Designing a minibinder against 3-oxoadipate enol-lactonase 2

The starting design is a 79-residue minibinder that rests two helices and their flanking loops against a bacterial enzyme, 3-oxoadipate enol-lactonase 2.

Target sequence: MFYNAKEQLLEIQGMQMNYITFGKGTKPLILIQGLSTRSIKGAAFSLAYMYRIFAKDYKIYMFDRREDISDNITVRDLAADIAMAMDTLMITNADVFGVSQGGMIAQYLAIDRPDLVNQLVLAVTLSKNNETVERTVNDWIQITEQNNMKKLITDMAEKMYSDIYVKRYKPFMSLLTVFQKPKNVPKFIVLAKACLSCKAYDELDRIQCPVFVIGGMQDKVVSGSASLEISKKLGCEIFMYDNLGHATYEEAKDFNQRVYNFLQHK

Starting binder sequence: SALNIDLLDYDFEDDEDAFNKLYVDIMSQLDDYLIENGEEIDLLDFDFDSDDFEDPDIQEFAKMMRVLMFMVRFTHNIL

Co-folded model of the target and the binder:
Amino acid sequence: MFYNAKEQLLEIQGMQMNYITFGKGTKPLILIQGLSTRSIKGAAFSLAYMYRIFAKDYKIYMFDRREDISDNITVRDLAADIAMAMDTLMITNADVFGVSQGGMIAQYLAIDRPDLVNQLVLAVTLSKNNETVERTVNDWIQITEQNNMKKLITDMAEKMYSDIYVKRYKPFMSLLTVFQKPKNVPKFIVLAKACLSCKAYDELDRIQCPVFVIGGMQDKVVSGSASLEISKKLGCEIFMYDNLGHATYEEAKDFNQRVYNFLQHK
Amino acid sequence: SALNIDLLDYDFEDDEDAFNKLYVDIMSQLDDYLIENGEEIDLLDFDFDSDDFEDPDIQEFAKMMRVLMFMVRFTHNIL
Repeated sequence: MFYNAKEQLLEIQGMQMNYITFGKGTKPLILIQGLSTRSIKGAAFSLAYMYRIFAKDYKIYMFDRREDISDNITVRDLAADIAMAMDTLMITNADVFGVSQGGMIAQYLAIDRPDLVNQLVLAVTLSKNNETVERTVNDWIQITEQNNMKKLITDMAEKMYSDIYVKRYKPFMSLLTVFQKPKNVPKFIVLAKACLSCKAYDELDRIQCPVFVIGGMQDKVVSGSASLEISKKLGCEIFMYDNLGHATYEEAKDFNQRVYNFLQHK
Repeated sequence: SALNIDLLDYDFEDDEDAFNKLYVDIMSQLDDYLIENGEEIDLLDFDFDSDDFEDPDIQEFAKMMRVLMFMVRFTHNIL
């Protein structure tokens, strides 16, 4: 088993939530992924490999969204679900690393439950709605409602990745259309709409822990300016890739090292 | 090449374990290749993102792992 990677199910007061644990360290690290088209199940080995730099120092927890999602769920509601999971698992004072929608969730976790968050990493995310994310999310919802999965997957790839990266993986686009498409369309639409619910900006001063913002200047999904807004409001450390967009966490070979260095005060 | 994997052999749509199965198959075949060539490398610390591989067979393992990583990341970090 790679770094003791395990897939588990949490049941709390009728809520069901899949999660993955891995790593051999003693410090808790909570990874909150972005919007997904399917459950985290079946990805434990790949995810443990991707985040292996953290596995010697941390016990890593990667939480899915809850299985049963109400129609009007917000990113603040999703943060409350994570807090409930952490309370049940007896996790406090954890390092938290949120990507995209997971970054919106992580902000509210740190705002509403500062006792749970020791340090906060906010990757390719935003603290309030903007024209870029509103247009992108509404476009993806409309394409999904038209059941045009090839167009959906193509538009996602083109907005998230650099042209070089899209070209590199173009031969696999037919395969991506088959398995990347949302497995549960109503749930995907509800979770996509939740990205537009973030209003954390005016409450960012309630965050009591060190924060690191990291993103791409060319981000076509949430905008590069969203990262700059968070950093300016908090007066916190920021790193921006000048020539990368939303998928910096994948395209930049030094991305995880920069996050690790912040978490280790380097 | 030492890599013997066809992506069409995996049911990514209906088999929840398809990603984990592909991962294990890549790692198992790489391990067999390294043992056959007298290498003592910890596969858990193997850097598939490196551009510095001189061995064409190792380059092919690295390429397949990067395809798997791309598929998993694109599935789980859209927005």

The binder's first helix lies against target F45. Its second runs between target M50 and L176 and leads into a tail that reaches target L35 and W140. All structures and changes in binding described here are computed, not measured. Each candidate is built from the current lead, initially the starting design, and compared with it. Mutations always refer to the binder.

1. The first candidate combines Y23R, V72A and F74Y. Y23 packs on target F45, S46 and Y49, V72 on S46, L47 and M50, and F74 in a largely hydrophobic pocket including M156 and Y161. Once these mutations are in place, the binder is predicted to bind far more loosely. R23 keeps only F45, A72 barely reaches the target, and Y74 adds backbone hydrogen bonds. Lost packing probably outweighs those bonds, and the lead stands.

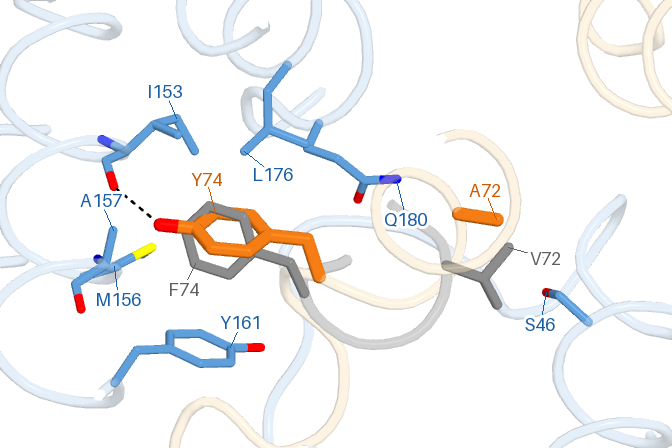
F74Y and V72A near target S46, I153 and Y161, with old side chains in gray, new ones in orange and target residues in blue. Each close-up shows one of several predicted models, with close polar atoms joined by dashes; the text goes by what most predictions agree on, which may be fewer bonds.

2. Next come D14L, Y23M, F70R and F74V. D14 grazes target K183, F70 sits among target Y161, Y165, Y169 and L176, and Y23 and F74 pack as above. The predicted effect is a large reduction in binding. No reliable pose emerges, so removing three interface rings is only a plausible explanation.

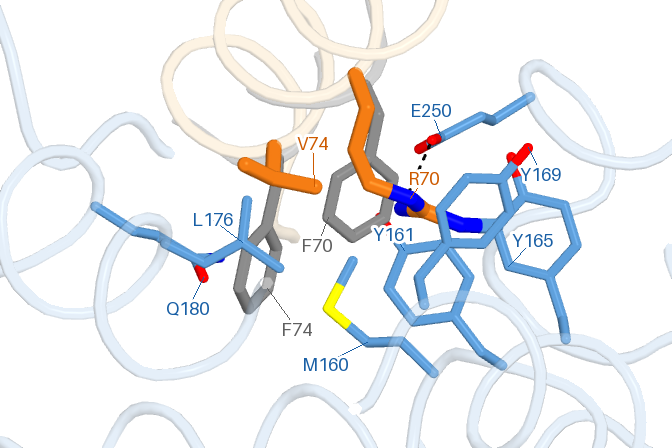
F74V and F70R with target Y161, Y165, Y169 and L176.

3. This candidate carries N20R, L44F, F74I and N77F. N20 hydrogen-bonds to target E7 and the backbone of G42, A44 and F45, while N77 bonds to the backbone of G34. L44 touches target F2 and Y3, and F74 occupies its pocket. The interface is predicted to bind far worse. Again the pose is uncertain, although bulky replacements would be unlikely to reproduce the asparagines' bonds.

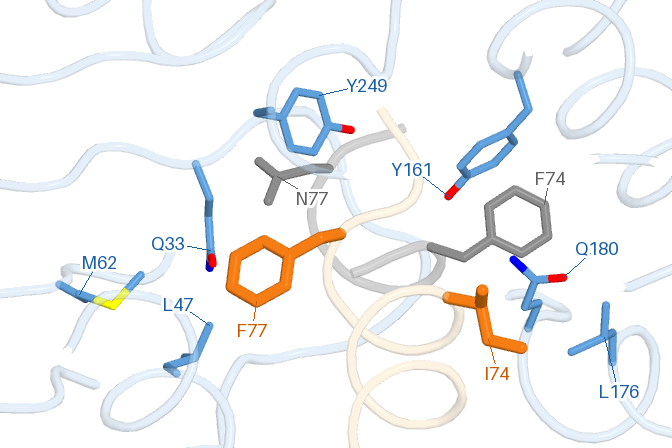
N77F and F74I with target Q33, Y161, L176 and Y249.

4. L7Y, F12V and T75N alter residues touching target F172 and L175, L175 and F179, and R38 and Q180, respectively. Predicted binding goes down. Y7 loses F172, V12 trades L175 for V178, and N75 bonds to T37 and F179 but leaves R38. The new hydrogen bonds apparently fail to repay the disturbed packing.

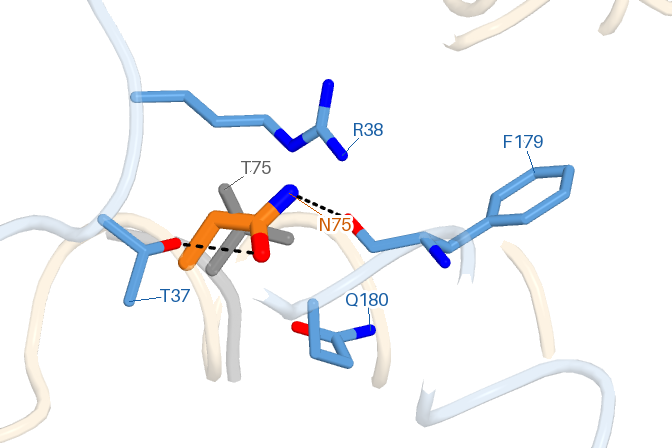
T75N with target T37, R38, F179 and Q180.

5. L44E, R73N and L79M are tried together. L44 rests on target F2 and Y3, R73 on M50 and E250, and L79 among L35, W140, C195 and V221. The modelled binder is likely tighter and becomes the current lead. E44 forms a salt bridge with target K24 and hydrogen bonds near the target's amino terminus, N73 keeps the same neighbors, and M79 also reaches V133 and V137. Either the charge pairing or the added packing could contribute.

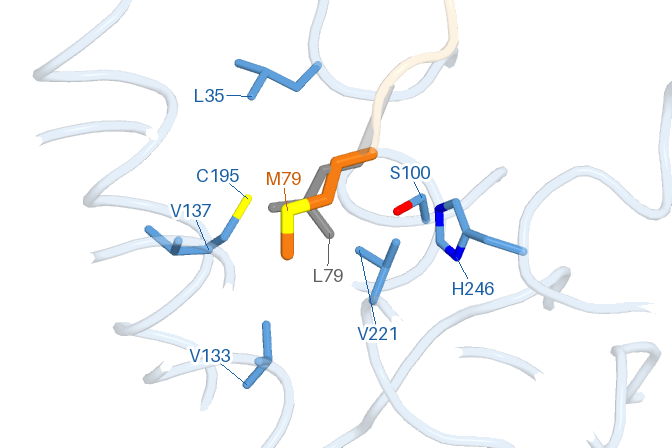
L79M with target L35, V133, V137, C195 and V221.

6. R66Q changes a residue that only brushes target Y169. With this mutation, the binder is expected to bind about as before, so the lead stays. Glutamine is just as peripheral, suggesting that the charge here contributes little.

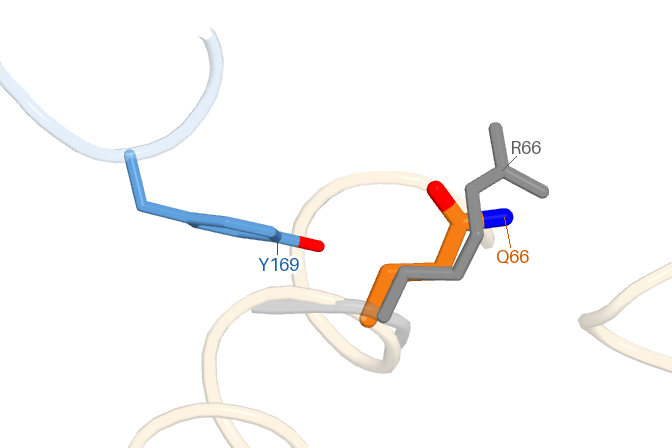
R66Q beside target Y169.

7. The mutations are Y23F, F48Y, R66L and M79I. In the lead, Y23 hydrogen-bonds to the backbone of target M1, F48 packs on Y49, R66 skims Y169, and M79 reaches V133 and V137. The computed effect is a reduction in binding. F23 lacks the bonding hydroxyl, and branched I79 exchanges those two valines for V222, while Y48 and L66 keep their neighbors. A salt bridge from binder D49 to target R52 also disappears, leaving several possible causes.

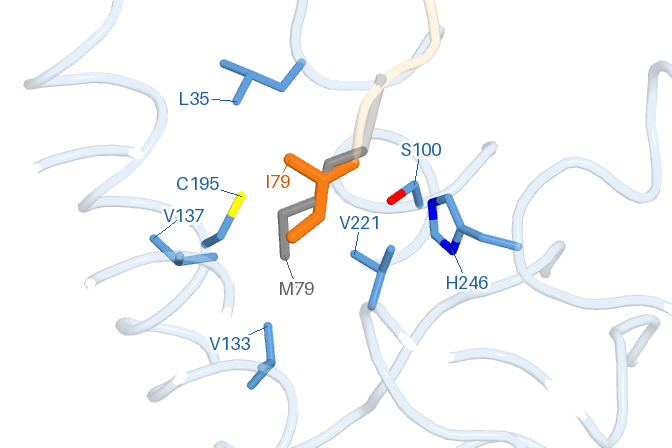
M79I with target L35, V133, V137 and V221.

8. M79A alone shortens the side chain lying among target V133, V137, C195 and V221. The interface is predicted to bind about equally well, and the lead keeps methionine. A79 loses those four contacts but still touches L35 and W140 and retains backbone bonds to L35, S100 and Q101. The backbone may therefore matter most here, which makes deeper packing a doubtful explanation for candidate 5.

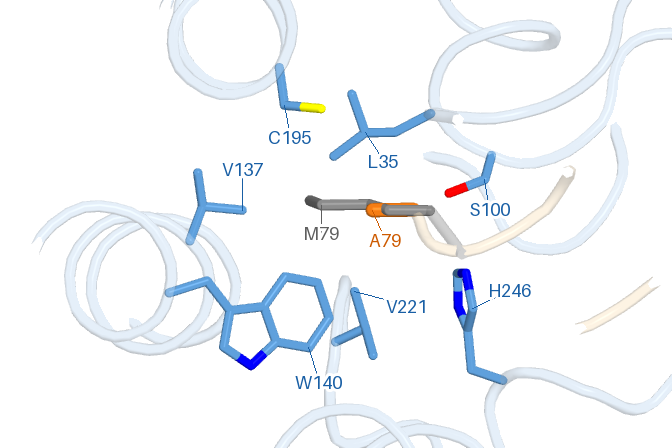
M79A with target L35, S100, V137 and W140.

9. This candidate joins F12V, N20Y, Y23Q and L68V. F12 packs on target L175 and F179, N20 holds its hydrogen-bond network, Y23 lies against F2, F45 and Y49, and L68 grazes S46. Predicted binding falls sharply. Y20 merely rests on G42, Q23 bonds to S46 but leaves F2 and Y49, V12 loses F179, and V68 makes no lasting contact. The first helix has probably lost much of its anchorage.

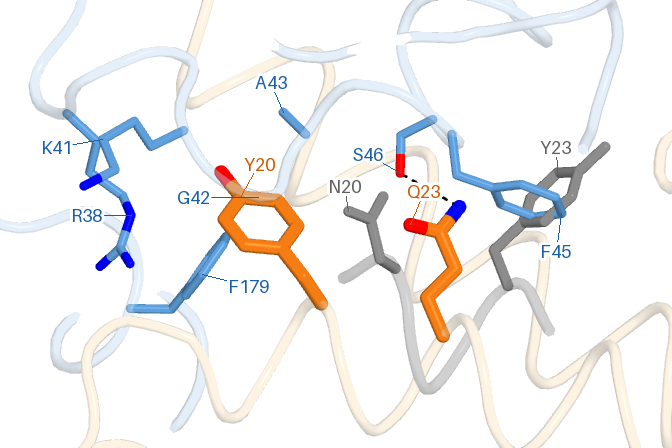
N20Y and Y23Q with target G42, F45 and S46.

10. V72F, H76M and N77I affect the second helix and tail. V72 packs on target S46, L47 and M50, H76 touches R38 and A43, and N77 bonds to G34. The modelled binder is likely much looser. F72 adds A43 and M76 touches R38 and I40, but I77 cannot make the G34 bond. Crowding and the burial of unpartnered backbone groups are possible costs.

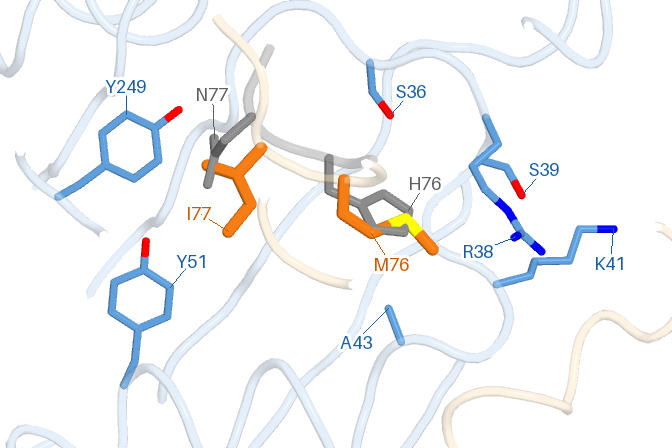
H76M and N77I with target S36, R38, A43 and Y249.

11. M65H replaces a methionine that packs on target Y49. Once histidine is in place, the binder is predicted to bind more tightly, and it becomes the current lead. H65 packs on the same tyrosine, and binder D49 gains a hydrogen bond to it. A compact polar ring may suit this partly polar aromatic neighbor better.

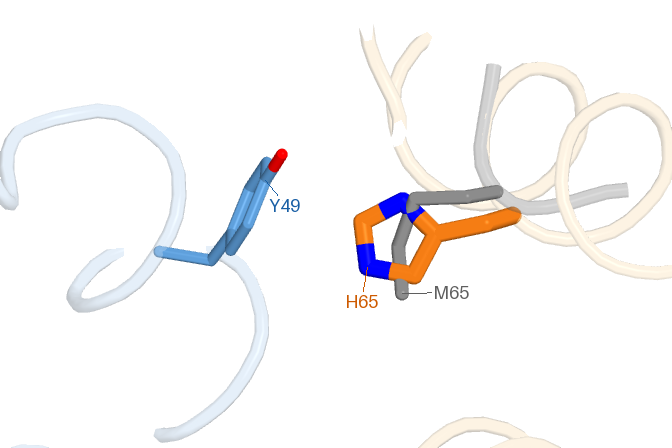
M65H against target Y49.

12. D17N, M27V, L43M and R66Q come next. D17 sits near the like charge of target E7, R66 brushes Y169, and M27 and L43 have no stable contacts. The predicted effect is an improvement, and all four mutations enter the lead. N17 only grazes G42, and the other three gain no contacts. Relief of charge repulsion is the likeliest reason, especially as R66Q was neutral alone, but D17N is not isolated.

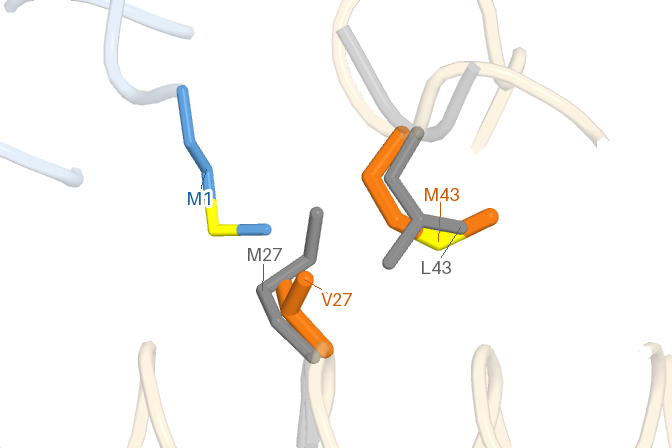
M27V and L43M with target M1.

13. E13Y changes a residue that touches target F179, forms a salt bridge with K181 and bonds through its backbone to K183. The interface is predicted to bind much as before, and the lead stands. Y13 keeps the backbone bond and packs along both lysines, which may offset the lost salt bridge.

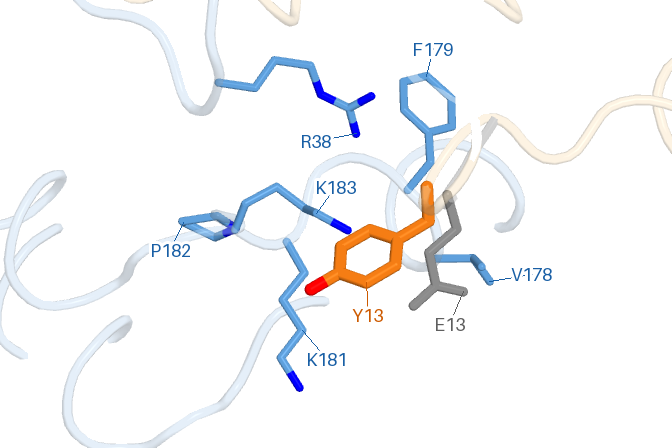
E13Y with target F179, K181 and K183.

14. The candidate combines E16K, M43E, E44Y and D49L. E16, E44 and D49 pair with target K41, K24 and R52, respectively, while M43 has no regular partner. Predicted binding drops steeply. All three salt bridges vanish, and K16 puts a positive charge near K41. E43 bonds to M1 and Y3, and Y44 packs on Y3 and K56, but this seemingly cannot replace the charge complementarity.

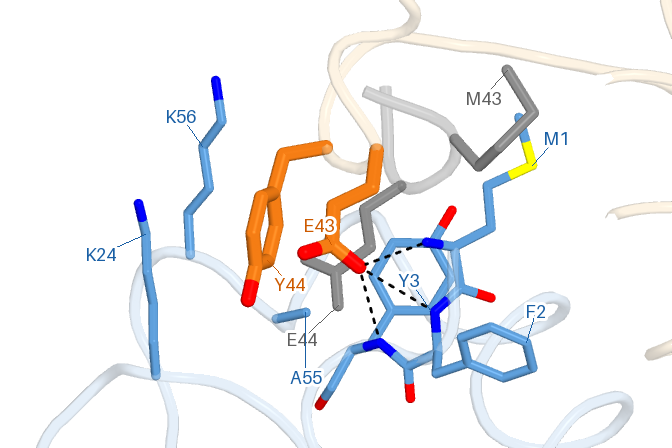
E44Y and M43E with target M1, Y3, K24 and K56, the old binder laid onto the new pose.

15. E16L, D49H, M71F and F74A are made together. E16 and D49 pair with target K41 and R52, M71 touches L176, and F74 packs on I153, M156, A157 and Y161. The modelled binder is likely on par with the lead, which is retained. Both salt bridges go and A74 withdraws from most of the pocket, but F71 spreads across F172, L175, L176 and F179. That ring may compensate; evidently neither F74 nor these two bridges is indispensable.

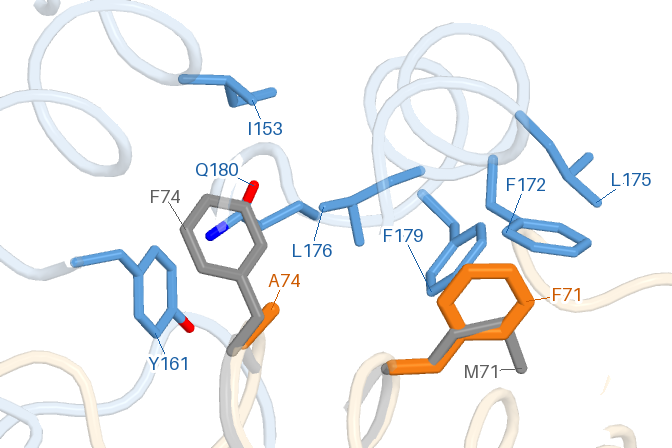
F74A and M71F with target F172, L175, L176 and F179.

16. The mutations are L8Q, F70N, N73F and I78L. L8 grazes target L175, F70 nestles among Y161, Y165, Y169, M173 and L176, N73 touches M50 and E250, and I78 packs on T37, W140, M156 and M160. With these changes, the binder is predicted to bind more loosely, and the lead stands. N70 keeps only Y169, L78 loses W140, and Q8 loses contact. These losses probably outweigh the added contact between F73 and Y249.

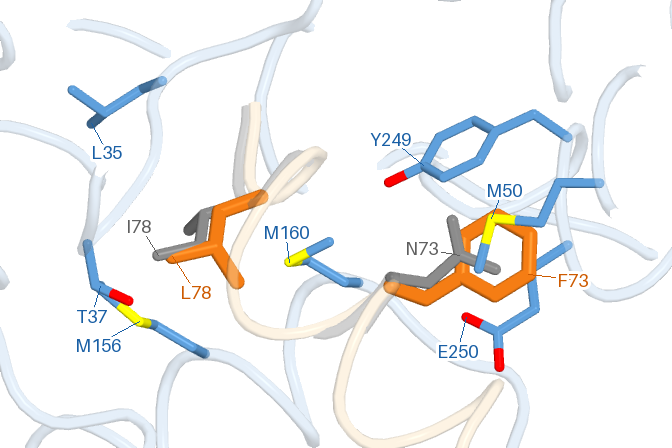
I78L and N73F with target M50, M156, M160 and Y249.

The best design overall is candidate 12, which carries D17N, M27V, L43M, L44E, M65H, R66Q, R73N and L79M. It is predicted to bind far better than the start, with a confidently modelled interface.

Final binder sequence: SALNIDLLDYDFEDDENAFNKLYVDIVSQLDDYLIENGEEIDMEDFDFDSDDFEDPDIQEFAKMHQVLMFMVNFTHNIM

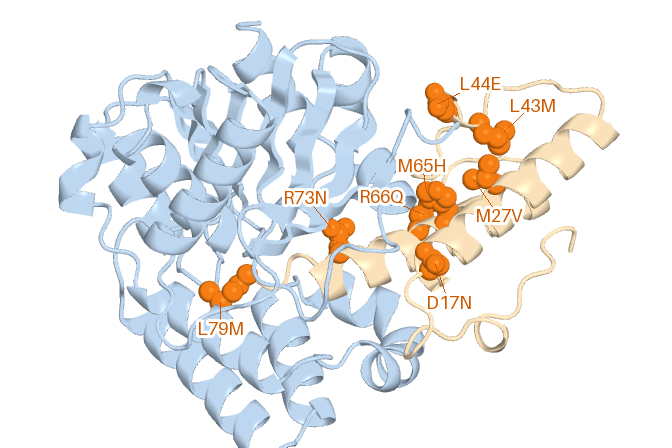
The final complex, with the target pale blue, the binder pale orange and side chains that differ from the start as orange spheres.

The predictions favor a binder that joins hydrophobic packing to well-placed hydrogen bonds, although most positions were changed only in groups. The packing comes from binder Y23 against target F45 and Y49, F70 among the tyrosines around Y165, a modest aliphatic residue at 72, and I78 against W140. Histidine is favored over methionine at 65. A ring at 74 serves the neighboring pocket, though one at 71 may make up for its absence.

The favored polar anchors are asparagines at binder 20 and 77, together with the tail's backbone bonds, while position 79 accepts either methionine or alanine. At the rim, the predictions favor an acid at 44 facing target K24 and a neutral residue at 17 near target E7, with latitude at 13 and 66. They disfavor bulky replacements for the anchoring asparagines, polar substitutes at 70, and stripping the acids from 16, 44 and 49 together, particularly with a positive charge placed beside target K41.